Swaps in a minibinder against a Bacillales HD/PDEase domain-containing protein

The target was an HD/PDEase domain-containing protein from Bacillales.

Target sequence: MINTSFIIETTVEFVRKQMGEDSTGHDWYHVDRVRKNALLIAERERQGDLFIIEMAALLHDIPDEKLNSSVHEGQNKLSNFIEGIPLSADQALKIIEVINSISFRGGEKKPLSSIEAKIVQDADRLDALGAIGIARTFAFGGKKGQPIYHPDLTVREKMTIEEYRQGKSSSIHHFYEKLLLLKDLLNTDTAKMMAEERHRYMEEFLLQFYQEWNGQA

Starting binder sequence: SNEELFNRFETLLNYLLLKVERGAFTEDEAVAALEEVLDNFGLTDDQFNFVVQSLRDMIQEYKEATGQ

In silico complex, binder last:
Amino acid sequence: MINTSFIIETTVEFVRKQMGEDSTGHDWYHVDRVRKNALLIAERERQGDLFIIEMAALLHDIPDEKLNSSVHEGQNKLSNFIEGIPLSADQALKIIEVINSISFRGGEKKPLSSIEAKIVQDADRLDALGAIGIARTFAFGGKKGQPIYHPDLTVREKMTIEEYRQGKSSSIHHFYEKLLLLKDLLNTDTAKMMAEERHRYMEEFLLQFYQEWNGQA
Amino acid sequence: SNEELFNRFETLLNYLLLKVERGAFTEDEAVAALEEVLDNFGLTDDQFNFVVQSLRDMIQEYKEATGQ
Repeated sequence: MINTSFIIETTVEFVRKQMGEDSTGHDWYHVDRVRKNALLIAERERQGDLFIIEMAALLHDIPDEKLNSSVHEGQNKLSNFIEGIPLSADQALKIIEVINSISFRGGEKKPLSSIEAKIVQDADRLDALGAIGIARTFAFGGKKGQPIYHPDLTVREKMTIEEYRQGKSSSIHHFYEKLLLLKDLLNTDTAKMMAEERHRYMEEFLLQFYQEWNGQA
Repeated sequence: SNEELFNRFETLLNYLLLKVERGAFTEDEAVAALEEVLDNFGLTDDQFNFVVQSLRDMIQEYKEATGQ
């Protein structure tokens, strides 16, 4: 108990230092919301090692290419941190396994290795939904120079790599390309229930958005 | 690809190498720990063997560089 509390505090300090200030919603506060979501899901599911879940949630973005000069630097940073704190070998390996499971890009989605990985992945996906998800989408789009909406563009499932690189998308298109699909990809019943309200809120937002866009509200 | 596969497991490989460098694991203990984790990822035999061999190669390079 005392040992795990110090490890968590040390990890929070490490993550806060690495994340810095980021206007696109990929910052310490995102990580902290993911941690909170993950612990809530674990409690409601009555499954998973809470320490492993909390540590994986805290660390999951550390190897991200956006935060590092190379993919190798990010992964080395993570391995050095984990080796340098007083974890048992079993704990360290499980945390790394969870992070690896949820960070795998692969076109072919593999089954997640553990309940902890399922919970942390759900927790991360939930932060892309609802009111926070809406705000993060437009912040990201703004930083990338994407327009808010462009009704002449098609949903990118049929977009070529060339069209994507030319910035032919919008923040509203991102809803249809990814965000409105996420609730059906969640692993746990708890996350599915949490996502229902967030998804409904996004649908209501889009309805109102189109009415205003068309001068009807 | 083998590069993508290495990159996927690079944190784990680096962690295990550090444990060997610091004398906490023997090479065989590090490989056994790696194999146990890899069983959870649904790898083909070729993929599995590649990642295991990557760890063995990394440990060998460390031993050669340090004279051990």

Every structure here was computed, and every binding outcome is a prediction from a modelled interface, not a measurement.

Design 1. The binder received R8Q, N14D and V37F. R8 had rested against target F104, N14 had grazed target Q75, N76 and S79, and V37 had lain on target L93 and E97. Under this variant, interaction with the target was predicted to be strongly disfavoured. No reliable pose emerged to show which swap was responsible, and the starting binder remained the parent sequence.

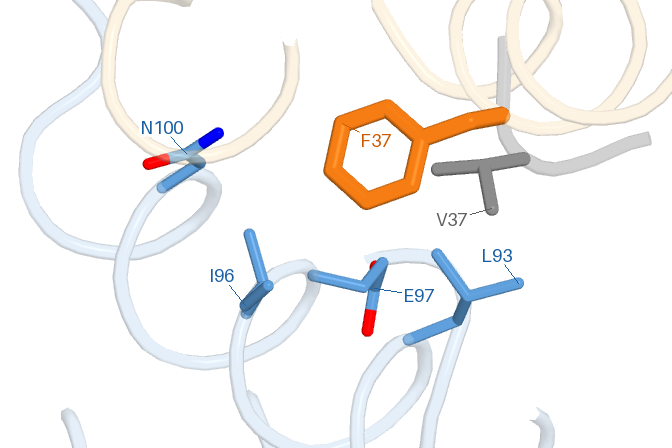
V37F near target L93, I96, E97 and N100, with the old side chain gray, the new one orange and target residues blue. The close-ups each come from a single predicted structure, whose polar contacts are dashed; only those that persist from model to model count as bonds in the text.

Design 2. R8Q and V37F were combined with E10W. E10 had lain against target H72 and Q75, hydrogen bonding to H72. Compared with the parent sequence, these swaps produced tighter predicted binding, and all three were carried forward. Q8 touched target F104 and R105 and formed hydrogen bonds involving the backbone with N100 and R105. W10 covered target H72 and Q75 and hydrogen bonded to N76, while F37 spread across I96, E97 and N100. Binder L5 and F9 also reached target F104. The larger rings probably buried more surface, though no swap was isolated. The contrast with design 1 suggested that W10 helped, D14 hurt, or both.

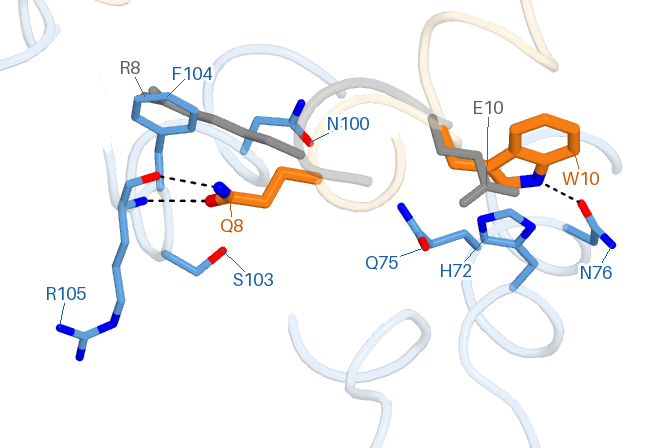
R8Q and E10W with target H72, Q75, N76, N100, S103, F104 and R105.

Design 3. F9T and G42N came next. F9, in the first helix, had leaned on target F104, and loop residue G42 had no lasting contact. Predicted binding suffered badly, and neither swap was kept. The binder shifted, with T9 only brushing target L112, N42 only brushing P111, and binder L5 leaving F104. Threonine was probably too small to replace the ring, although asparagine might also have disturbed the loop.

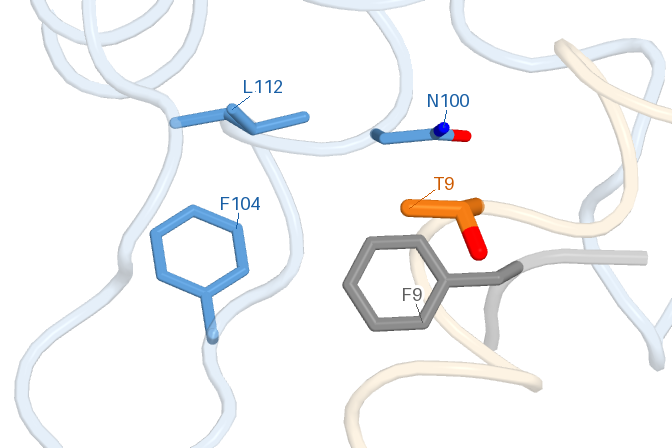
F9T with target N100, F104 and L112.

Design 4. The swaps were W10N, F37M and G42Y. W10 had contacted target H72, Q75 and N76, F37 had covered I96, E97 and N100, and G42 had no regular partner. Predicted affinity stood far below that of the parent sequence, which was retained. N10 hydrogen bonded to target Q75 but lost H72 and N76, M37 settled on L93 and E97, and Y42 met P111. These contacts apparently could not make up for the two lost rings.

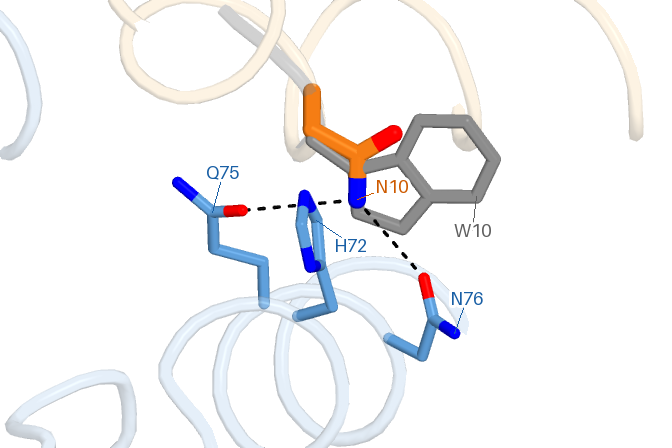
W10N with target H72, Q75 and N76.

Design 5. L5F was paired with R22D. L5 had touched target F104, and R22 had formed a salt bridge with target E83. Interaction was predicted to be heavily disfavoured, so both swaps were dropped. F5 still touched F104, but D22 put a negative charge beside E83. Trading attraction for repulsion was the likelier cause.

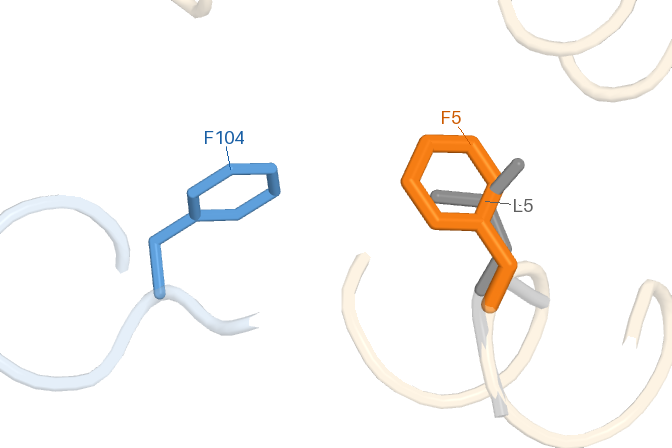
L5F with target F104.

Design 6. Q8D accompanied Y15M. Q8 had engaged target N100, F104 and R105, while Y15 had filled a largely hydrophobic patch formed by target I82, E83, A92, L93 and I96. The pair produced much looser predicted binding than the parent sequence and was discarded. The binder could not be placed with confidence. Methionine may have filled the patch poorly, and aspartate may have been too short to stand in for Q8.

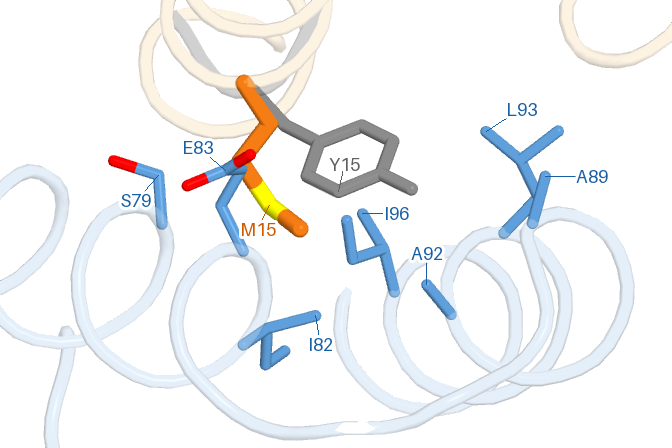
Y15M, laid onto the parent's pose, with target S79, I82, E83, A89, A92, L93 and I96.

Design 7. Q8S was combined with W10E, the starting residue at that position. Q8 had reached target N100, F104 and R105, and W10 had contacted H72, Q75 and N76. Modelled binding suffered severely, and the parent sequence stayed. S8 kept only the backbone hydrogen bond with target N100. E10 bonded to H72 and touched Q75 but missed N76. Both smaller side chains probably left target surface uncovered.

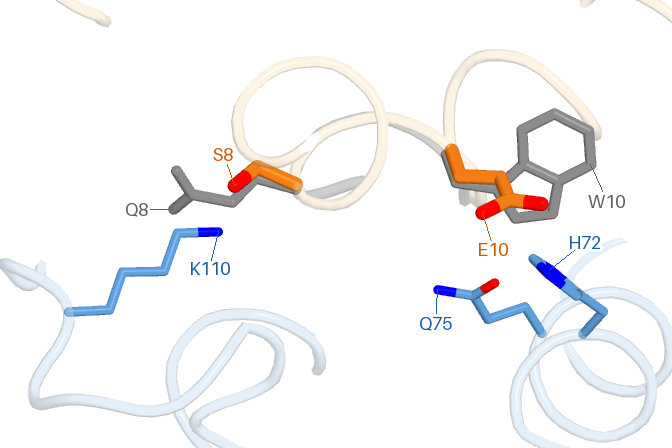
Q8S and W10E, with the old binder laid onto the new pose, beside target H72, Q75 and K110.

Design 8. V31I fell in the binder's second helix and A65E in its third. Neither old residue had touched the target consistently. Predicted affinity stood above that of the parent sequence, and both swaps were carried forward. The new residues also lacked steady contacts, although binder T11 regained a hydrogen bond to target Q75. The contacts did not really explain the gain, which may have come indirectly through the binder's fold.

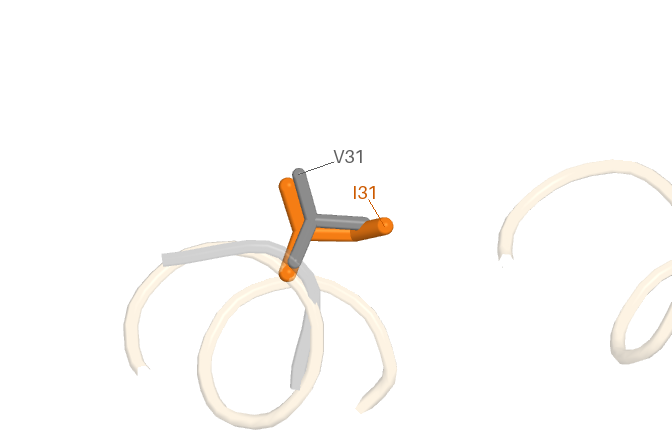
V31I, with no target residue near enough to be drawn.

Design 9. The swaps were N7S, N14D and G42D. In the new parent sequence, N7 had hydrogen bonded with target H72 and Q75, N14 with N76 and S79, and G42 with E108, backbone to backbone. Interaction was predicted to be strongly disfavoured, and nothing was kept. As with the earlier D14 variant, no dependable pose was found. An aspartate side chain cannot donate hydrogen bonds as asparagine does, which may have mattered at position 14, but the other swaps also altered bonding positions.

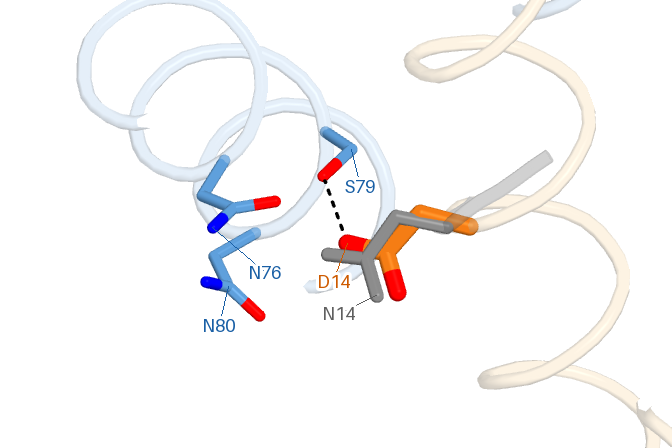
N14D with target N76, S79 and N80.

Design 10. N7S was tried with L18K. N7 had bonded with target H72 and Q75, and L18 had rested on target N80 and E83. These swaps produced far looser predicted binding than the parent sequence and were set aside. S7 lost its hydrogen bonds and touched target V71 instead. K18 touched E83 without forming a salt bridge and lost N80, while binder K19 stopped lying against E83. Serine was probably too short, and the added positive charge brought no evident return.

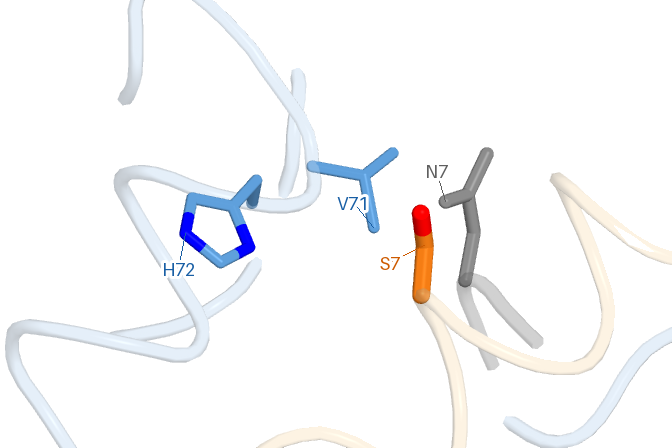
N7S with target V71 and H72.

Design 11. L16Q, F37L and F41V were made together. L16 had skimmed target L93, F37 had covered I96, E97 and N100, and loop residue F41 had spanned E97, N100, S101, F104 and P111. Predicted binding suffered greatly, leaving the parent sequence in place. The model gave no trustworthy pose. Shrinking two neighbouring aromatic side chains plausibly removed much of the packing around target E97 and N100.

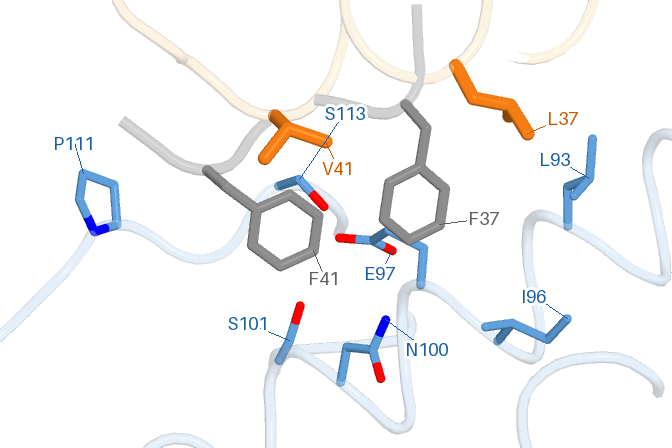
F41V and F37L with target L93, I96, E97, N100, S101, P111 and S113.

Design 12. The binder received L18E, R22L and A33L. L18 had lain on target N80 and E83, R22 had paired with the charge of E83, and A33 had grazed L93. Computed affinity stood far below that of the parent sequence, and the swaps were dropped. No convincing pose was obtained. Adding an acid near target E83 while removing one of its positive partners was a likely cause, though A33L could not be excluded.

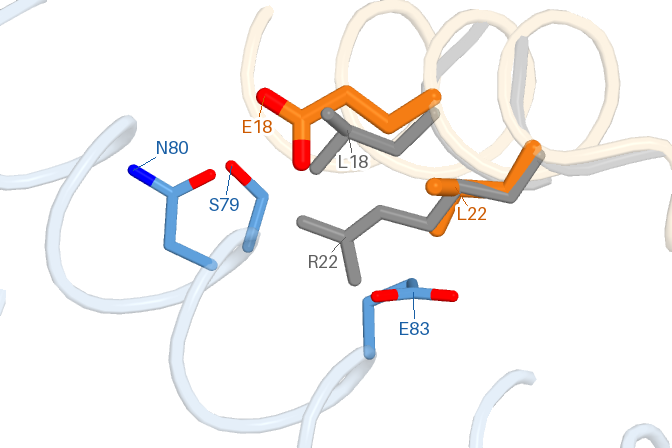
R22L and L18E, laid onto the parent's pose, with target S79, N80 and E83.

Design 13. Q8N, Y15F and F37L were combined. Q8 had contacted target N100, F104 and R105, Y15 the patch from I82 to I96, and F37 I96, E97 and N100. Interaction was predicted to be greatly disfavoured, and the parent sequence stood. N8 kept only target F104. F15 held A92, L93 and I96 and gained A89, but lost I82 and E83. L37 retreated to L93 and E97. Each swap was conservative, yet the combined loss of reach seemed to loosen the fit.

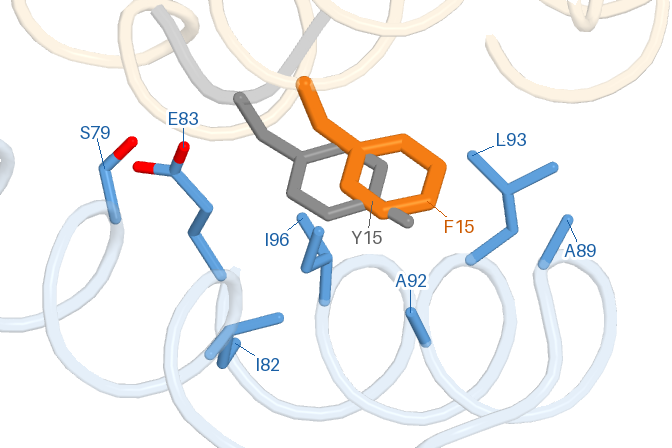
Y15F with target S79, I82, E83, A89, A92, L93 and I96.

Design 14. The swaps were F6L, L12N and G42N. F6 had leaned on target H72, L12 had brushed L93 and I96, and G42 had bonded to the E108 backbone. They produced much looser predicted binding than the parent sequence and were not kept. The pose moved, and L6 and N42 held no steady contacts. N12 touched target L93 and I96 and bonded to the L93 backbone, but binder N7 lost its hydrogen bonds. A polar group beside hydrophobic residues may have compounded the losses elsewhere.

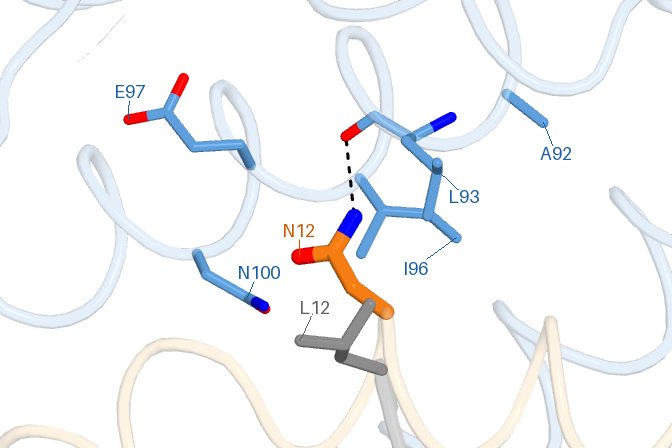
L12N with target A92, L93, I96, E97 and N100.

Design 15. L12D, R22F and F41W followed. L12 had lightly touched target L93 and I96, R22 had formed its salt bridge with E83, and F41 had nestled among E97, N100, S101, F104 and P111. Predicted binding suffered heavily, and all three were discarded. Without a credible pose, the cause stayed uncertain. A charge beside hydrophobic residues, the missing salt bridge and an oversized ring were all candidates.

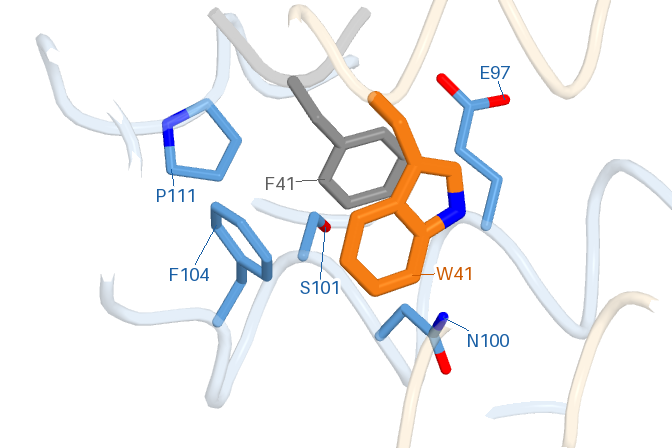
F41W, laid onto the parent's pose, with target E97, N100, S101, F104 and P111.

Design 16. L12P was paired with G42D. L12 had skimmed target L93 and I96, and G42 had bonded to the E108 backbone. Predicted affinity stood far below that of the parent sequence, which was kept. P12 touched target I96, D42 lost E108 and only grazed K109, and binder L5 left F104. Proline probably strained the first helix, and the loop may have needed glycine's flexibility.

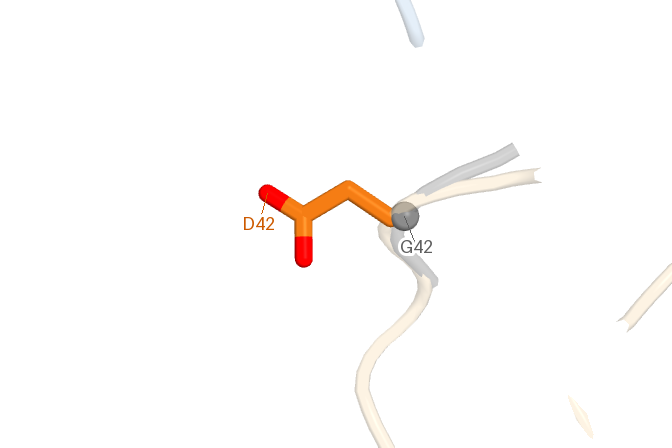
G42D, with the old binder laid onto the new pose and no target residue near enough to be drawn.

Design 17. L12P was combined with L18K. L12 had sat lightly against target L93 and I96, and L18 against N80 and E83. Interaction was predicted to be strongly disfavoured, and neither swap was kept. P12 met target I96, and K18 touched only E83. Binder L5 again left F104, and K19 again lost its packing against E83. These repeats suggested that proline disturbed the helix and that K18 crowded its neighbour, though neither swap was tested alone.

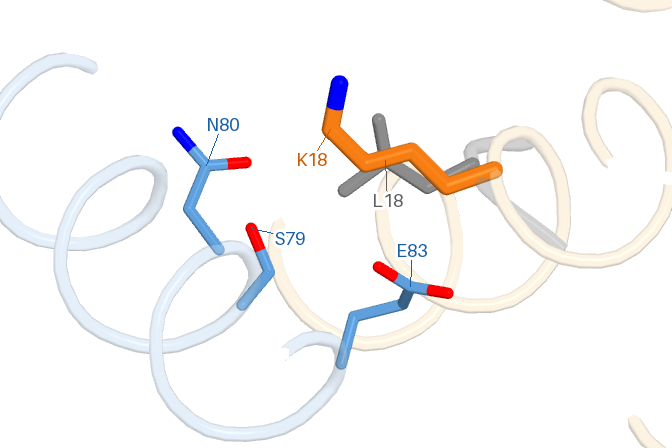
L18K with target S79, N80 and E83.

The best design overall was design 8, carrying R8Q, E10W, V31I, V37F and A65E. It had a confidently modelled interface and was predicted to bind better than the starting binder.

Final binder sequence: SNEELFNQFWTLLNYLLLKVERGAFTEDEAIAALEEFLDNFGLTDDQFNFVVQSLRDMIQEYKEETGQ

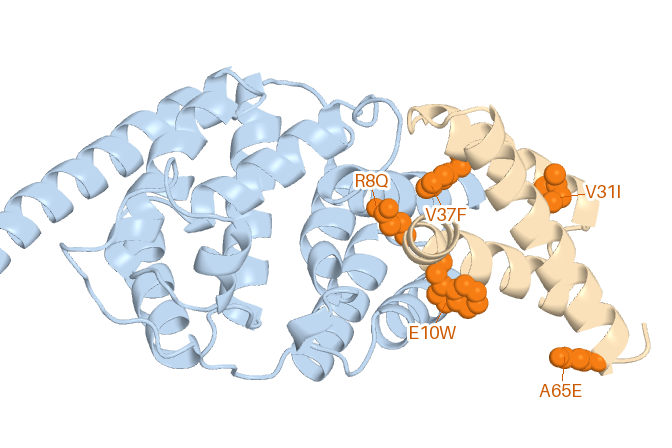
The final complex, with the target pale blue, the binder pale orange and side chains that differ from the start as orange spheres.

Because swaps always came in groups, the preferences at single positions remained inferences. The predictions favoured a first helix with large aromatic side chains, namely W10 over target H72 and Q75, Y15 on the patch around I82, L93 and I96, and F9 beside F104. Between them, neutral hydrogen bonding residues suited the polar surface, with binder N7 at target H72 and Q75, Q8 at N100 and R105, T11 at Q75, and N14 at N76 and S79. Around target E83, the predictions favoured leucine at binder position 18 and positive charges at 19 and 22. Beyond that helix, they favoured phenylalanine at 37 and 41, over target E97 and N100, and glycine at 42.

The predictions argued against shrinking the aromatic residues, shortening N7 or Q8, placing acids at position 14 or near target E83, putting polar residues or proline at 12, and replacing G42.